# Edits to a minibinder against a recombinase family protein

The target was a recombinase family protein from *Amycolatopsis magusensis*, possibly a single domain of it.

Target sequence: MQSPPCKQAFGYLQVKADSPDEVVQQTEHALREFAADHDLQLTDLFFDDGTGSRQAFDAMVIELQQQRTTHVLVPSMRHFARNPLLQNMMLDRLRHAADAQVLELFDEETS

Starting binder sequence: RRRRRRRRRRRRRRRELLELFQEVKEIFEAIIESARGDSPLQEKLQIYQKQFNQFAREAPQDDDDDDDIIMQEVEFIMDDLFELFKLALKRRQ

Computed backbone of the complex, before any changes:
């Protein structure tokens, strides 16, 4: 009756203090739907408070390593950082430290 | 008075930001030189260097940016470059 277990995934969201609760809840729902569409189960969420701290990201890297989870879901790379170079370096950290890849909900291909 | 105090603080932040940009540019040059003989690493670092230099040219032009957040992200770039620099030094041994 039950489907085979899905692989685990973590979610990473930037949620500022003035973010409406409804928008955050809708975004969490979208992450869960996206995970299901990709045969993943969203098991943990990490929240960046928008203060310029990497504390949530660093905690996520540690947990990825400990649980051997290799998928991270974000709405877009802007949830990691504003600067595109820093975004790329954070992706490199995920790949090298945890063998993890990032999937973006709103990443459209044009080719 | 409050507008005047904000303008002085912004000018001090801008100077600190530009000094940080110059520090990161020098770090890029040092780690790229240290990566001689490691072509994939050197190529990645040169791509990162170009991206940083373009960002550094454009960022001082934008009066609406939050300089504190920009400085924090540039400090994170510098931290990650130091980790790459340590890797390049180990490979020279």
């Amino acid at each position: 009756m039950q489907s085979p277990p899905c692989k685990q995934a973590f979610g990473y969201l930037q949620v500022k203090a003035d973010s409406p609760d409804e928008v955050v809840q809708q975004t969490e729902h979208a992450l869960r739907e996206f995970a299901a569409d990709h045969d993943l189960q969203l098991t943990d969420l990490f929240f960046d408070d928008g203060t310029g701290s990497r504390q949530a990201f660093d905690a996520m890297v540690i947990e990825l390593q400990q649980q051997r989870t290799t998928h991270v879901l974000v709405p877009s790379m802007r949830h990691f950082a504003r600067n595109p170079l820093l975004q790329n370096m954070m992706l490199d950290r995920l790949r090298h430290a945890a063998d993890a890849q990032v999937l973006e909900l709103f990443d459209e291909e044009t080719s | 008075r409050r507008r005047r105090r904000r303008r002085r603080r912004r000018r001090r932040r801008r100077r600190e930001l530009l000094e940080l940009f110059q520090e990161v540019k020098e770090i890029f040059e040092a780690i790229i030189e240290s990566a001689r003989g490691d072509s994939p690493l050197q190529e990645k670092l040169q791509i990162y260097q170009k991206q940083f230099n373009q960002f550094a040219r454009e960022a001082p032009q934008d009066d609406d940016d939050d300089d504190d957040i920009i400085m924090q992200e540039v400090e994170f770039i510098m931290d990650d470059l130091f980790e790459l620099f340590k890797l390049a030094l180990k490979r020279r041994q």

All structures and effects were computed, with a modelled interface deciding each outcome in place of an assay.

## Tyrosine 48 to arginine and glutamate 73 to lysine

In the starting binder, the initial working design, Tyr48 on helix 2 lay against target Leu85, Asn88 and Met89 and hydrogen-bonded to Asp92. Binder Glu73, on helix 3, hydrogen-bonded to the backbone of target Arg82 and Asn83 and touched Arg82 and Leu86. The mutant was predicted to be strongly deleterious, and no reliable complex emerged. Losing the aromatic ring or placing a positive charge near target Arg82 could each have contributed.

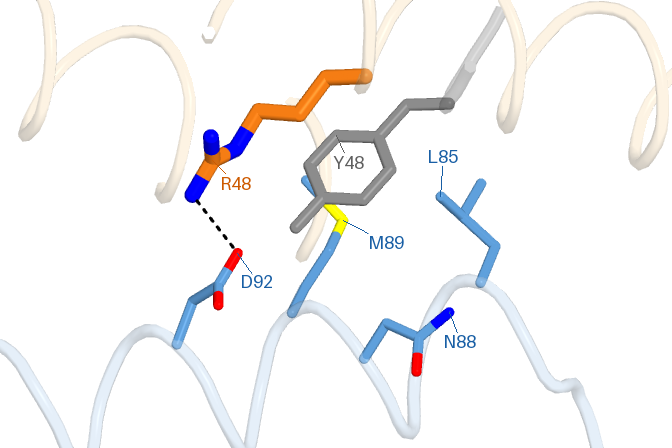
Tyrosine 48 to arginine beside target Leu85, Asn88, Met89 and Asp92, with the old side chain gray, the new one orange and target residues blue. The close-ups each come from a single predicted structure, whose polar contacts are dashed; a bond that most other predictions lack is treated as absent in the text.

## Phenylalanine 55 to tyrosine and glutamate 73 to valine

Binder Phe55, on helix 2, only grazed target Asn83, whereas Glu73 bonded to the target backbone. Together, the edits were predicted to be highly deleterious, leaving the binder's placement uncertain. Valine's side chain cannot form hydrogen bonds, a plausible cause that this pair did not isolate.

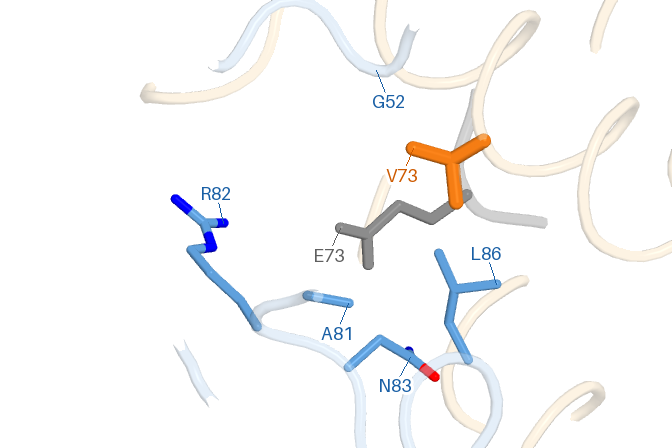
Glutamate 73 to valine near target Arg82, Asn83 and Leu86.

## Glutamate 73 to glutamine

This edit removed the charge from the binder side chain facing target Arg82 and Asn83 while preserving its shape. It was predicted to be strongly deleterious. Gln73 made a hydrogen bond to target Asn83, but both it and binder Ile69 lost contact with Arg82. The site therefore appeared to favor a negative charge.

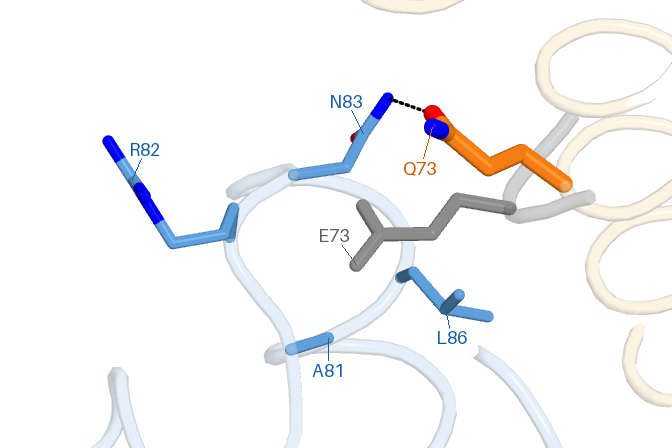
Glutamate 73 to glutamine near target Arg82, Asn83 and Leu86.

## Isoleucine 77 to leucine

Binder Ile77, on helix 3, rested on a hydrophobic patch of target Leu85, Leu86 and Met89. Its isomer was predicted to be severely deleterious and gave no dependable pose. Leucine branches one carbon farther from the backbone, so the patch probably selects for shape as well as hydrophobicity.

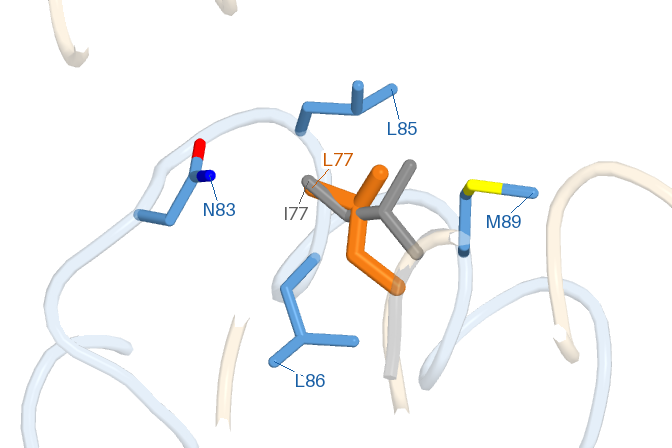
Isoleucine 77 to leucine against target Leu85, Leu86 and Met89.

## Glutamate 73 to leucine and aspartate 80 to alanine

Two acids on binder helix 3 were replaced: Glu73, beside target Arg82, and Asp80, which formed a salt bridge with target Arg54 and touched Met89 and Arg93. The predicted effect was strongly deleterious, with no well-defined complex. Losing Glu73 may have sufficed, so little could be concluded about Ala80.

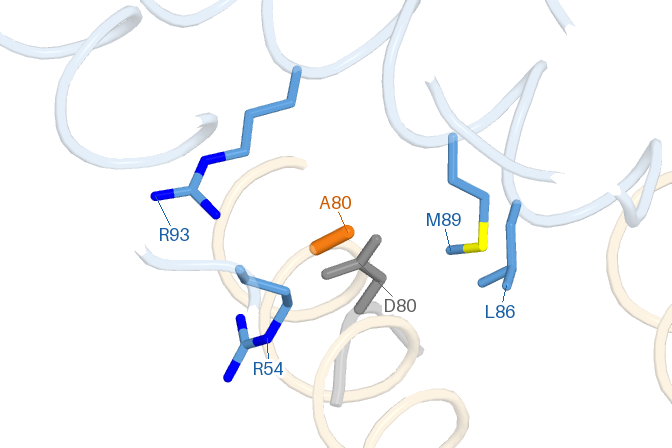
Aspartate 80 to alanine near target Arg54, Leu86, Met89 and Arg93.

## Phenylalanine 28 to aspartate

Binder Phe28, on helix 1, had no consistent contact with the target. Aspartate here was predicted to be highly deleterious. It made no steady contact either, but binder Glu73 lost its backbone hydrogen bonds, while Leu41 and Leu84 reached target His96 and Met89, respectively. A charge in place of the ring may have disturbed packing among the binder's helices.

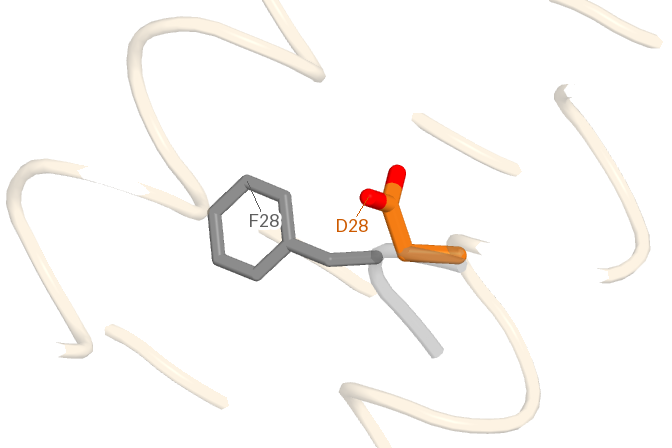
Phenylalanine 28 to aspartate, with the old binder laid onto the new pose and no target residue close enough to draw.

## Glutamine 72 to serine

On helix 3, binder Gln72 lay against Gly52 in a target loop. Shortening it was predicted to be strongly deleterious. Ser72 still touched Gly52, and binder Phe55 and Ile69 gained contacts with target Asn83 and Thr51, but Ile69 and Glu73 both left target Arg82. The shorter side chain may have shifted how the helix sat.

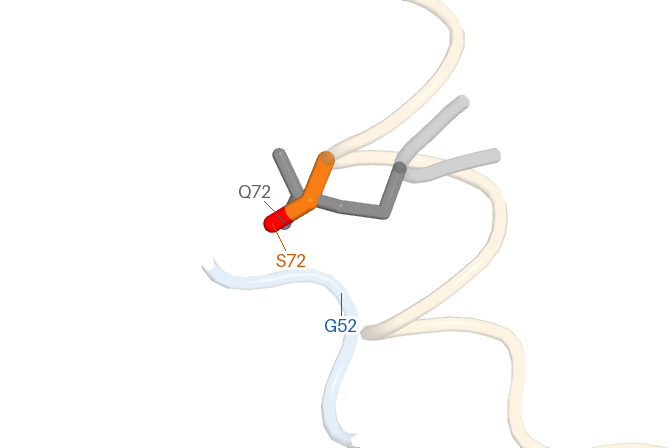
Glutamine 72 to serine beside target Gly52.

## Glutamate 73 to alanine

This edit cut the binder side chain that bonded to target Arg82 and Asn83 back to a methyl group. The prediction was severely deleterious, and the binder found no clear position. Since alanine adds neither bulk nor charge, the likely cause was the loss of glutamate's own interactions.

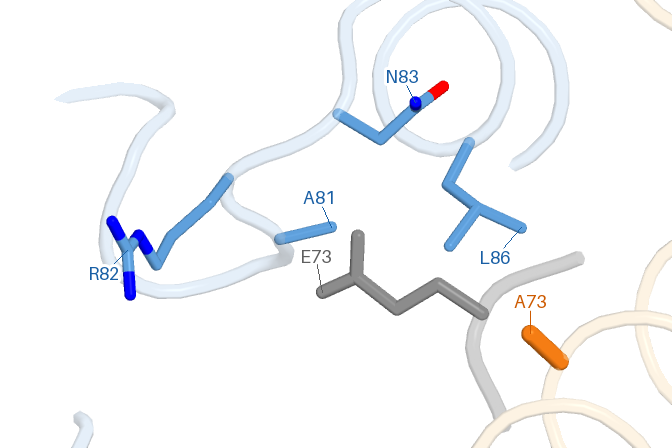
Glutamate 73 to alanine near target Arg82, Asn83 and Leu86.

## Aspartate 66 to valine and glutamate 73 to lysine

Asp66, in a binder loop, brushed target Arg82, the residue that Glu73 also engaged. This mutant was predicted to be highly deleterious and yielded no trustworthy complex. Removing two acids and adding a base probably made the region a poor partner for arginine, although the separate contributions were unknown.

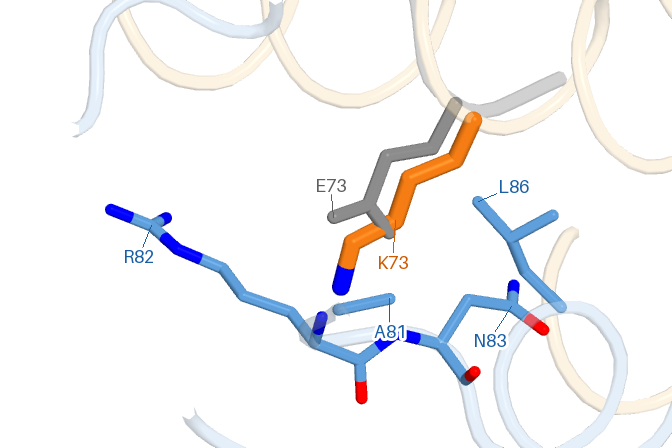
Glutamate 73 to lysine near target Arg82, Asn83 and Leu86, with the mutant laid onto the earlier design's pose.

## Phenylalanine 28 to valine and glutamine 72 to leucine

Binder Phe28 had no steady target partner, and Gln72 touched target Gly52. Changing both was predicted to be strongly deleterious, with the docking left unresolved. Valine may have underfilled the binder's interior, and leucine offers no polar group to the target loop, but neither explanation was tested alone.

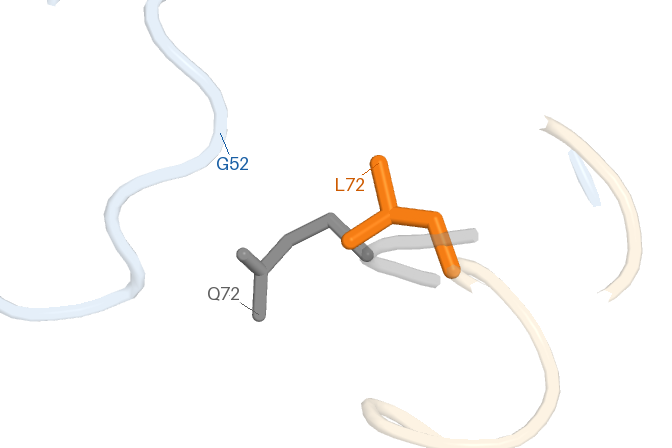
Glutamine 72 to leucine beside target Gly52.

## Phenylalanine 55 to tyrosine and leucine 81 to alanine

Binder Phe55 skimmed target Asn83, and Leu81, on helix 3, pressed on target Met89. The pair was predicted to be beneficial and became the working design.

Tyr55 and Ala81 touched those same partners only lightly, and the gains lay elsewhere. Binder Gln72 hydrogen-bonded to the backbone of target Gly52, Leu84 met target Met89, and Arg91 hydrogen-bonded to target His96. Meanwhile, binder Glu73 gave up its backbone bonds and Ile69 left target Arg82. The smaller residue at 81 may have let helix 3 settle differently, though neither edit could be credited alone.

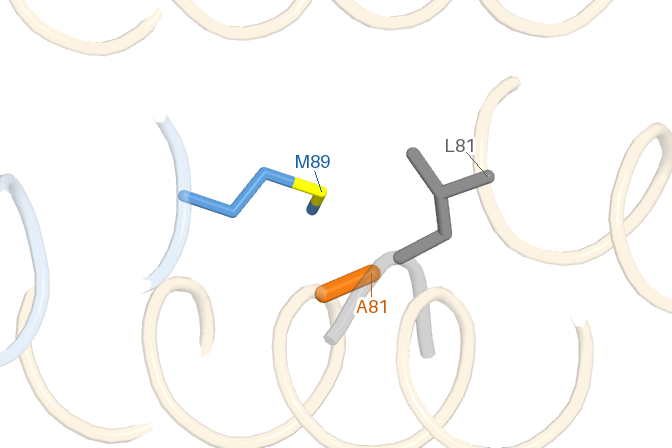
Leucine 81 to alanine beside target Met89.

## Aspartate 80 to methionine and glutamate 83 to leucine

In the new working design, binder Asp80 formed salt bridges with target Arg54 and Arg93 and touched Met89, while Glu83, also on helix 3, lay along target Arg93. The mutant was predicted to be deleterious. Met80 kept the packing without the bridges, and Leu83 stayed on Arg93. Binder Phe76 gained target Phe57 and Met90, but Gln72 lost its hydrogen bond, and Leu84 and Leu87 lost target Arg93 and Ala97, respectively. Removing both acids beside the arginines may have been too costly.

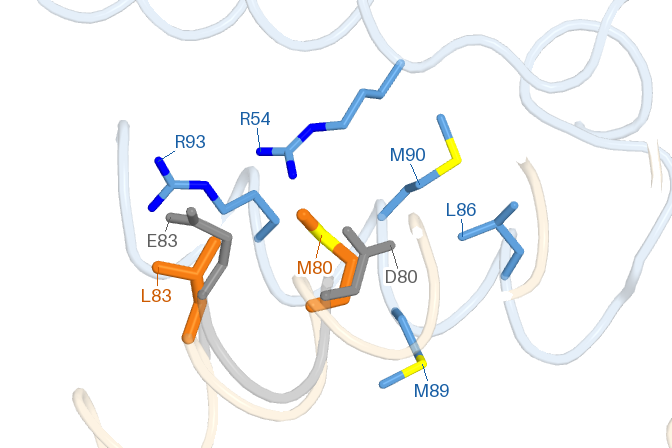
Aspartate 80 to methionine and glutamate 83 to leucine near target Arg54, Met89, Met90 and Arg93.

## Phenylalanine 28 to leucine and glutamine 72 to asparagine

Binder Phe28 now grazed target Met89, and Gln72 bonded to the backbone of target Gly52. A strongly deleterious effect was predicted. Leu28 made no steady contact, and Asn72 bonded to the backbone of target Thr51. The salt bridge to target Arg54 passed from binder Asp80 to Asp79, and binder Arg91 lost its bond to target His96. Either edit might have displaced helix 3.

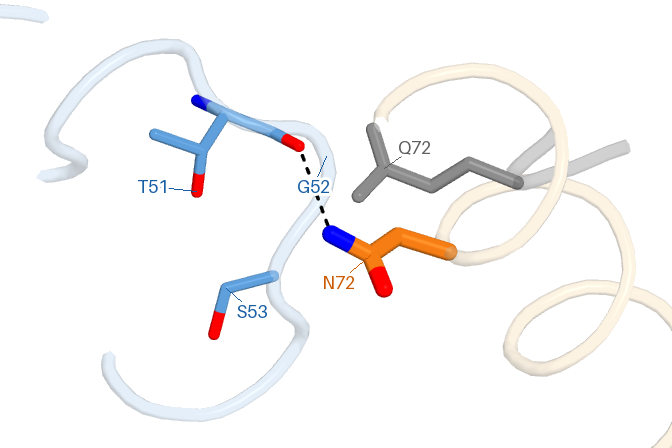
Glutamine 72 to asparagine beside target Thr51, Gly52 and Ser53.

## Phenylalanine 76 to asparagine

The ring of binder Phe76, on helix 3, covered target Gly52, Arg54 and Leu86. The edit was predicted to be neutral and was not kept. Asn76 still touched Arg54 and Leu86 and bonded to the Gly52 backbone, while binder Gln72 lost its bond there. The new polar contact may have compensated for the missing ring.

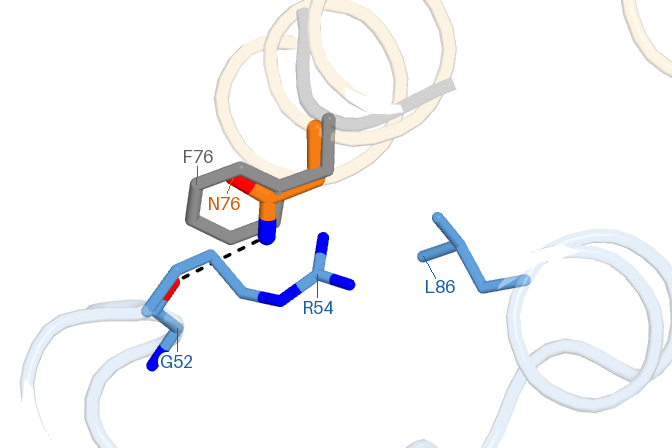
Phenylalanine 76 to asparagine near target Gly52, Arg54 and Leu86.

## Aspartate 80 to leucine

This edit made binder Asp80, the salt-bridge partner of target Arg54 and Arg93, nonpolar. Its predicted effect was neutral, so the working design stood. Leu80 nestled against target Met89, Met90 and Arg93, and binder Phe76 reached target Phe57, although Gln72 and Leu84 lost some contacts. Added hydrophobic packing apparently offset the lost bridges.

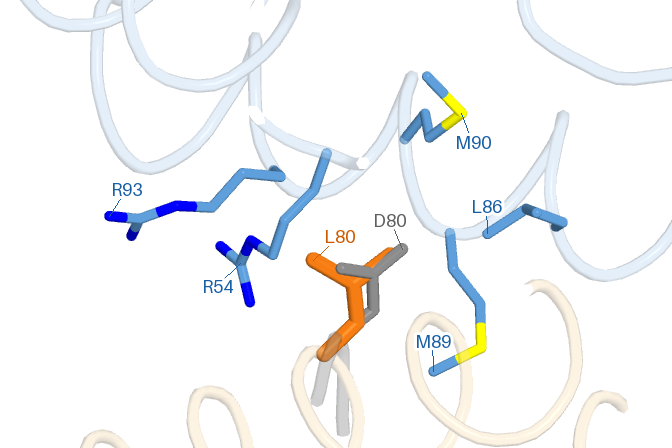
Aspartate 80 to leucine near target Arg54, Met89, Met90 and Arg93.

## Glutamate 73 to serine and leucine 87 to valine

Binder Glu73 now made only light contact with target Asn83 and Leu86, while Leu87, late in helix 3, rested on target His96 and Ala97. The combination was predicted to be severely deleterious, with no convincing pose. Glutamate's charge may still have mattered near target Arg82, and valine may have been too short, but the effects could not be separated.

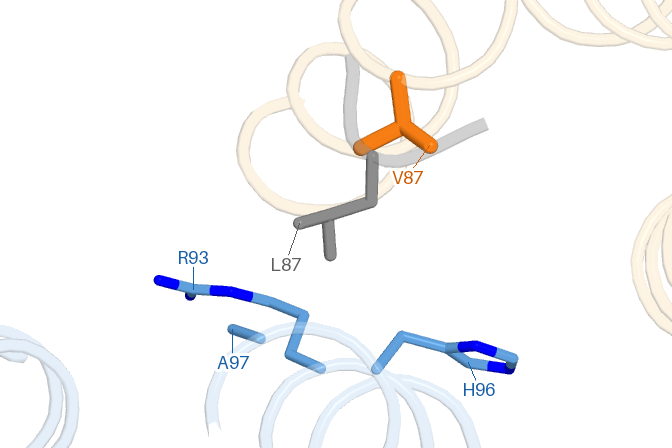
Leucine 87 to valine near target Arg93, His96 and Ala97, with the mutant laid onto the earlier design's pose.

## Glutamine 51 to glutamate and leucine 84 to serine

Binder Gln51, on helix 2, touched target Leu85, and Leu84, on helix 3, sat among target Met89, Asp92 and Arg93. These edits were predicted to be highly deleterious and left the binder without a settled position. A charge against leucine and the loss of a nonpolar side chain were both plausible causes.

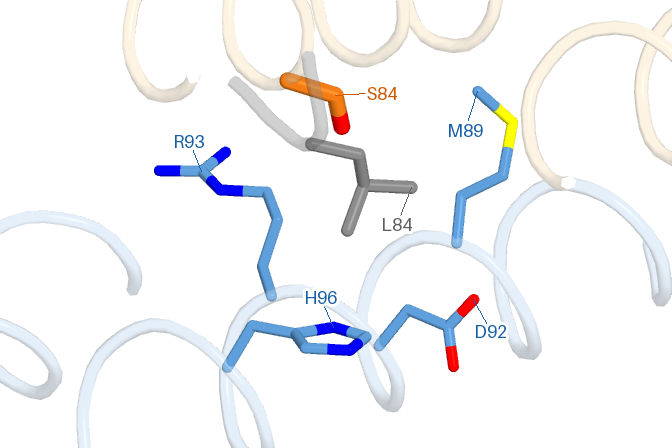
Leucine 84 to serine near target Met89, Asp92, Arg93 and His96.

## Glutamate 83 to isoleucine

Binder Glu83 lay along target Arg93 without forming a salt bridge. Isoleucine was predicted to be beneficial, and this mutant became the working design. Ile83 kept the same partner, so the contacts did not explain the gain. A nonpolar side chain may better suit arginine's aliphatic stem when binder Asp80 already pairs with its charge.

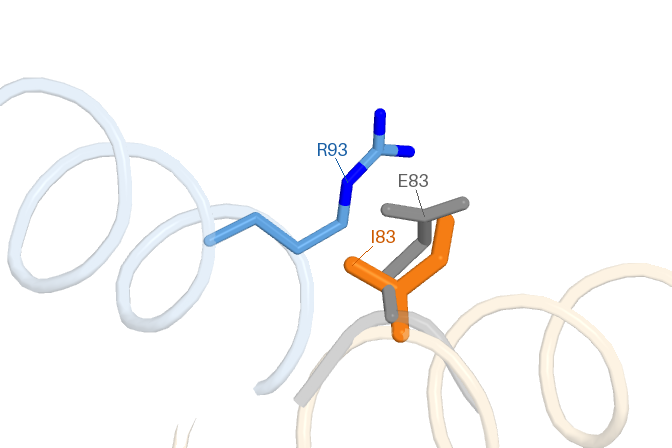
Glutamate 83 to isoleucine beside target Arg93.

## Glutamine 72 to asparagine

Binder Gln72, bonded to the backbone of target Gly52, was shortened by one methylene. The edit alone was predicted to be strongly deleterious. Asn72 again bonded to the target Thr51 backbone. Binder Ile69 gained target Thr51 and Phe76 gained target Phe57 and Met90, but Asp80 lost its bridge to target Arg54. As with serine, a shorter side chain seemed to alter the seating of helix 3.

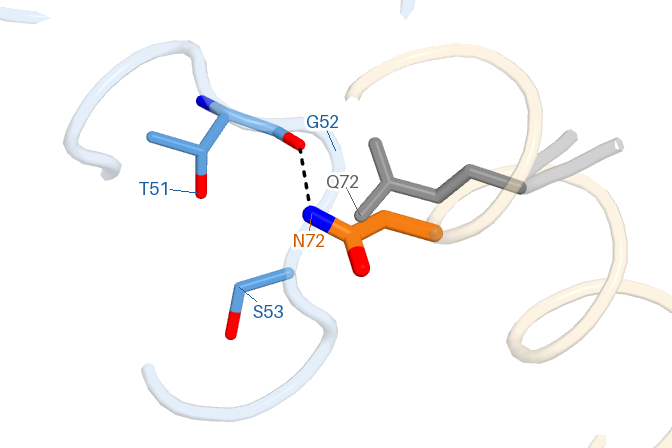
Glutamine 72 to asparagine beside target Thr51, Gly52 and Ser53.

## The final design

The best design carried phenylalanine 55 to tyrosine, leucine 81 to alanine and glutamate 83 to isoleucine. It was predicted to be a large improvement on the start, with a confidently modelled interface.

Final binder sequence: RRRRRRRRRRRRRRRELLELFQEVKEIFEAIIESARGDSPLQEKLQIYQKQFNQYAREAPQDDDDDDDIIMQEVEFIMDDAFILFKLALKRRQ

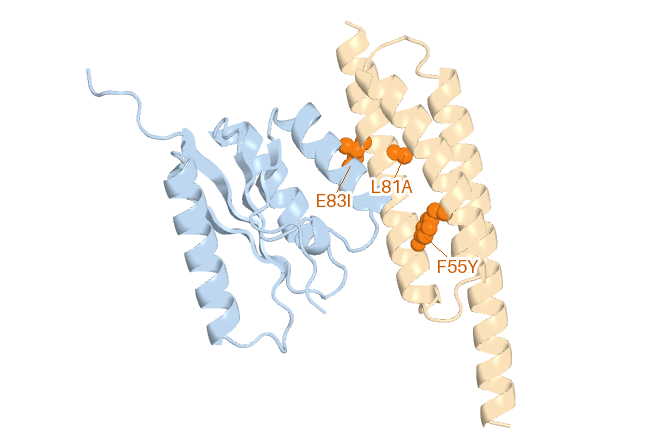
The final complex, with the target pale blue, the binder pale orange and side chains that differ from the start as orange spheres.

## What the predictions favored

The predictions favored close hydrophobic packing on the target helix spanning Leu85 to Ala97. Binder Ile77 appeared to need its particular shape, and Ile83 suited target Arg93. Binder Tyr48, Gln51, Phe52, Leu84 and Leu87 completed this surface, though none was tested alone. At its edge, binder Lys44 and Tyr48 engaged target Asp92, and Arg91 bonded to target His96.

Facing the target's loops, the predictions favored glutamate at binder position 73, which in the final model joined Asp65 in salt bridges to target Arg82, and full-length glutamine at 72, beside target Gly52. There was more latitude at binder position 76, which accepted phenylalanine or asparagine, and at 80, which accepted aspartate or leucine.

The changes to avoid were neutralizing or reversing binder Glu73, shortening Gln72, exchanging Ile77 for leucine, and placing an acid at Phe28, even though that residue scarcely met the target.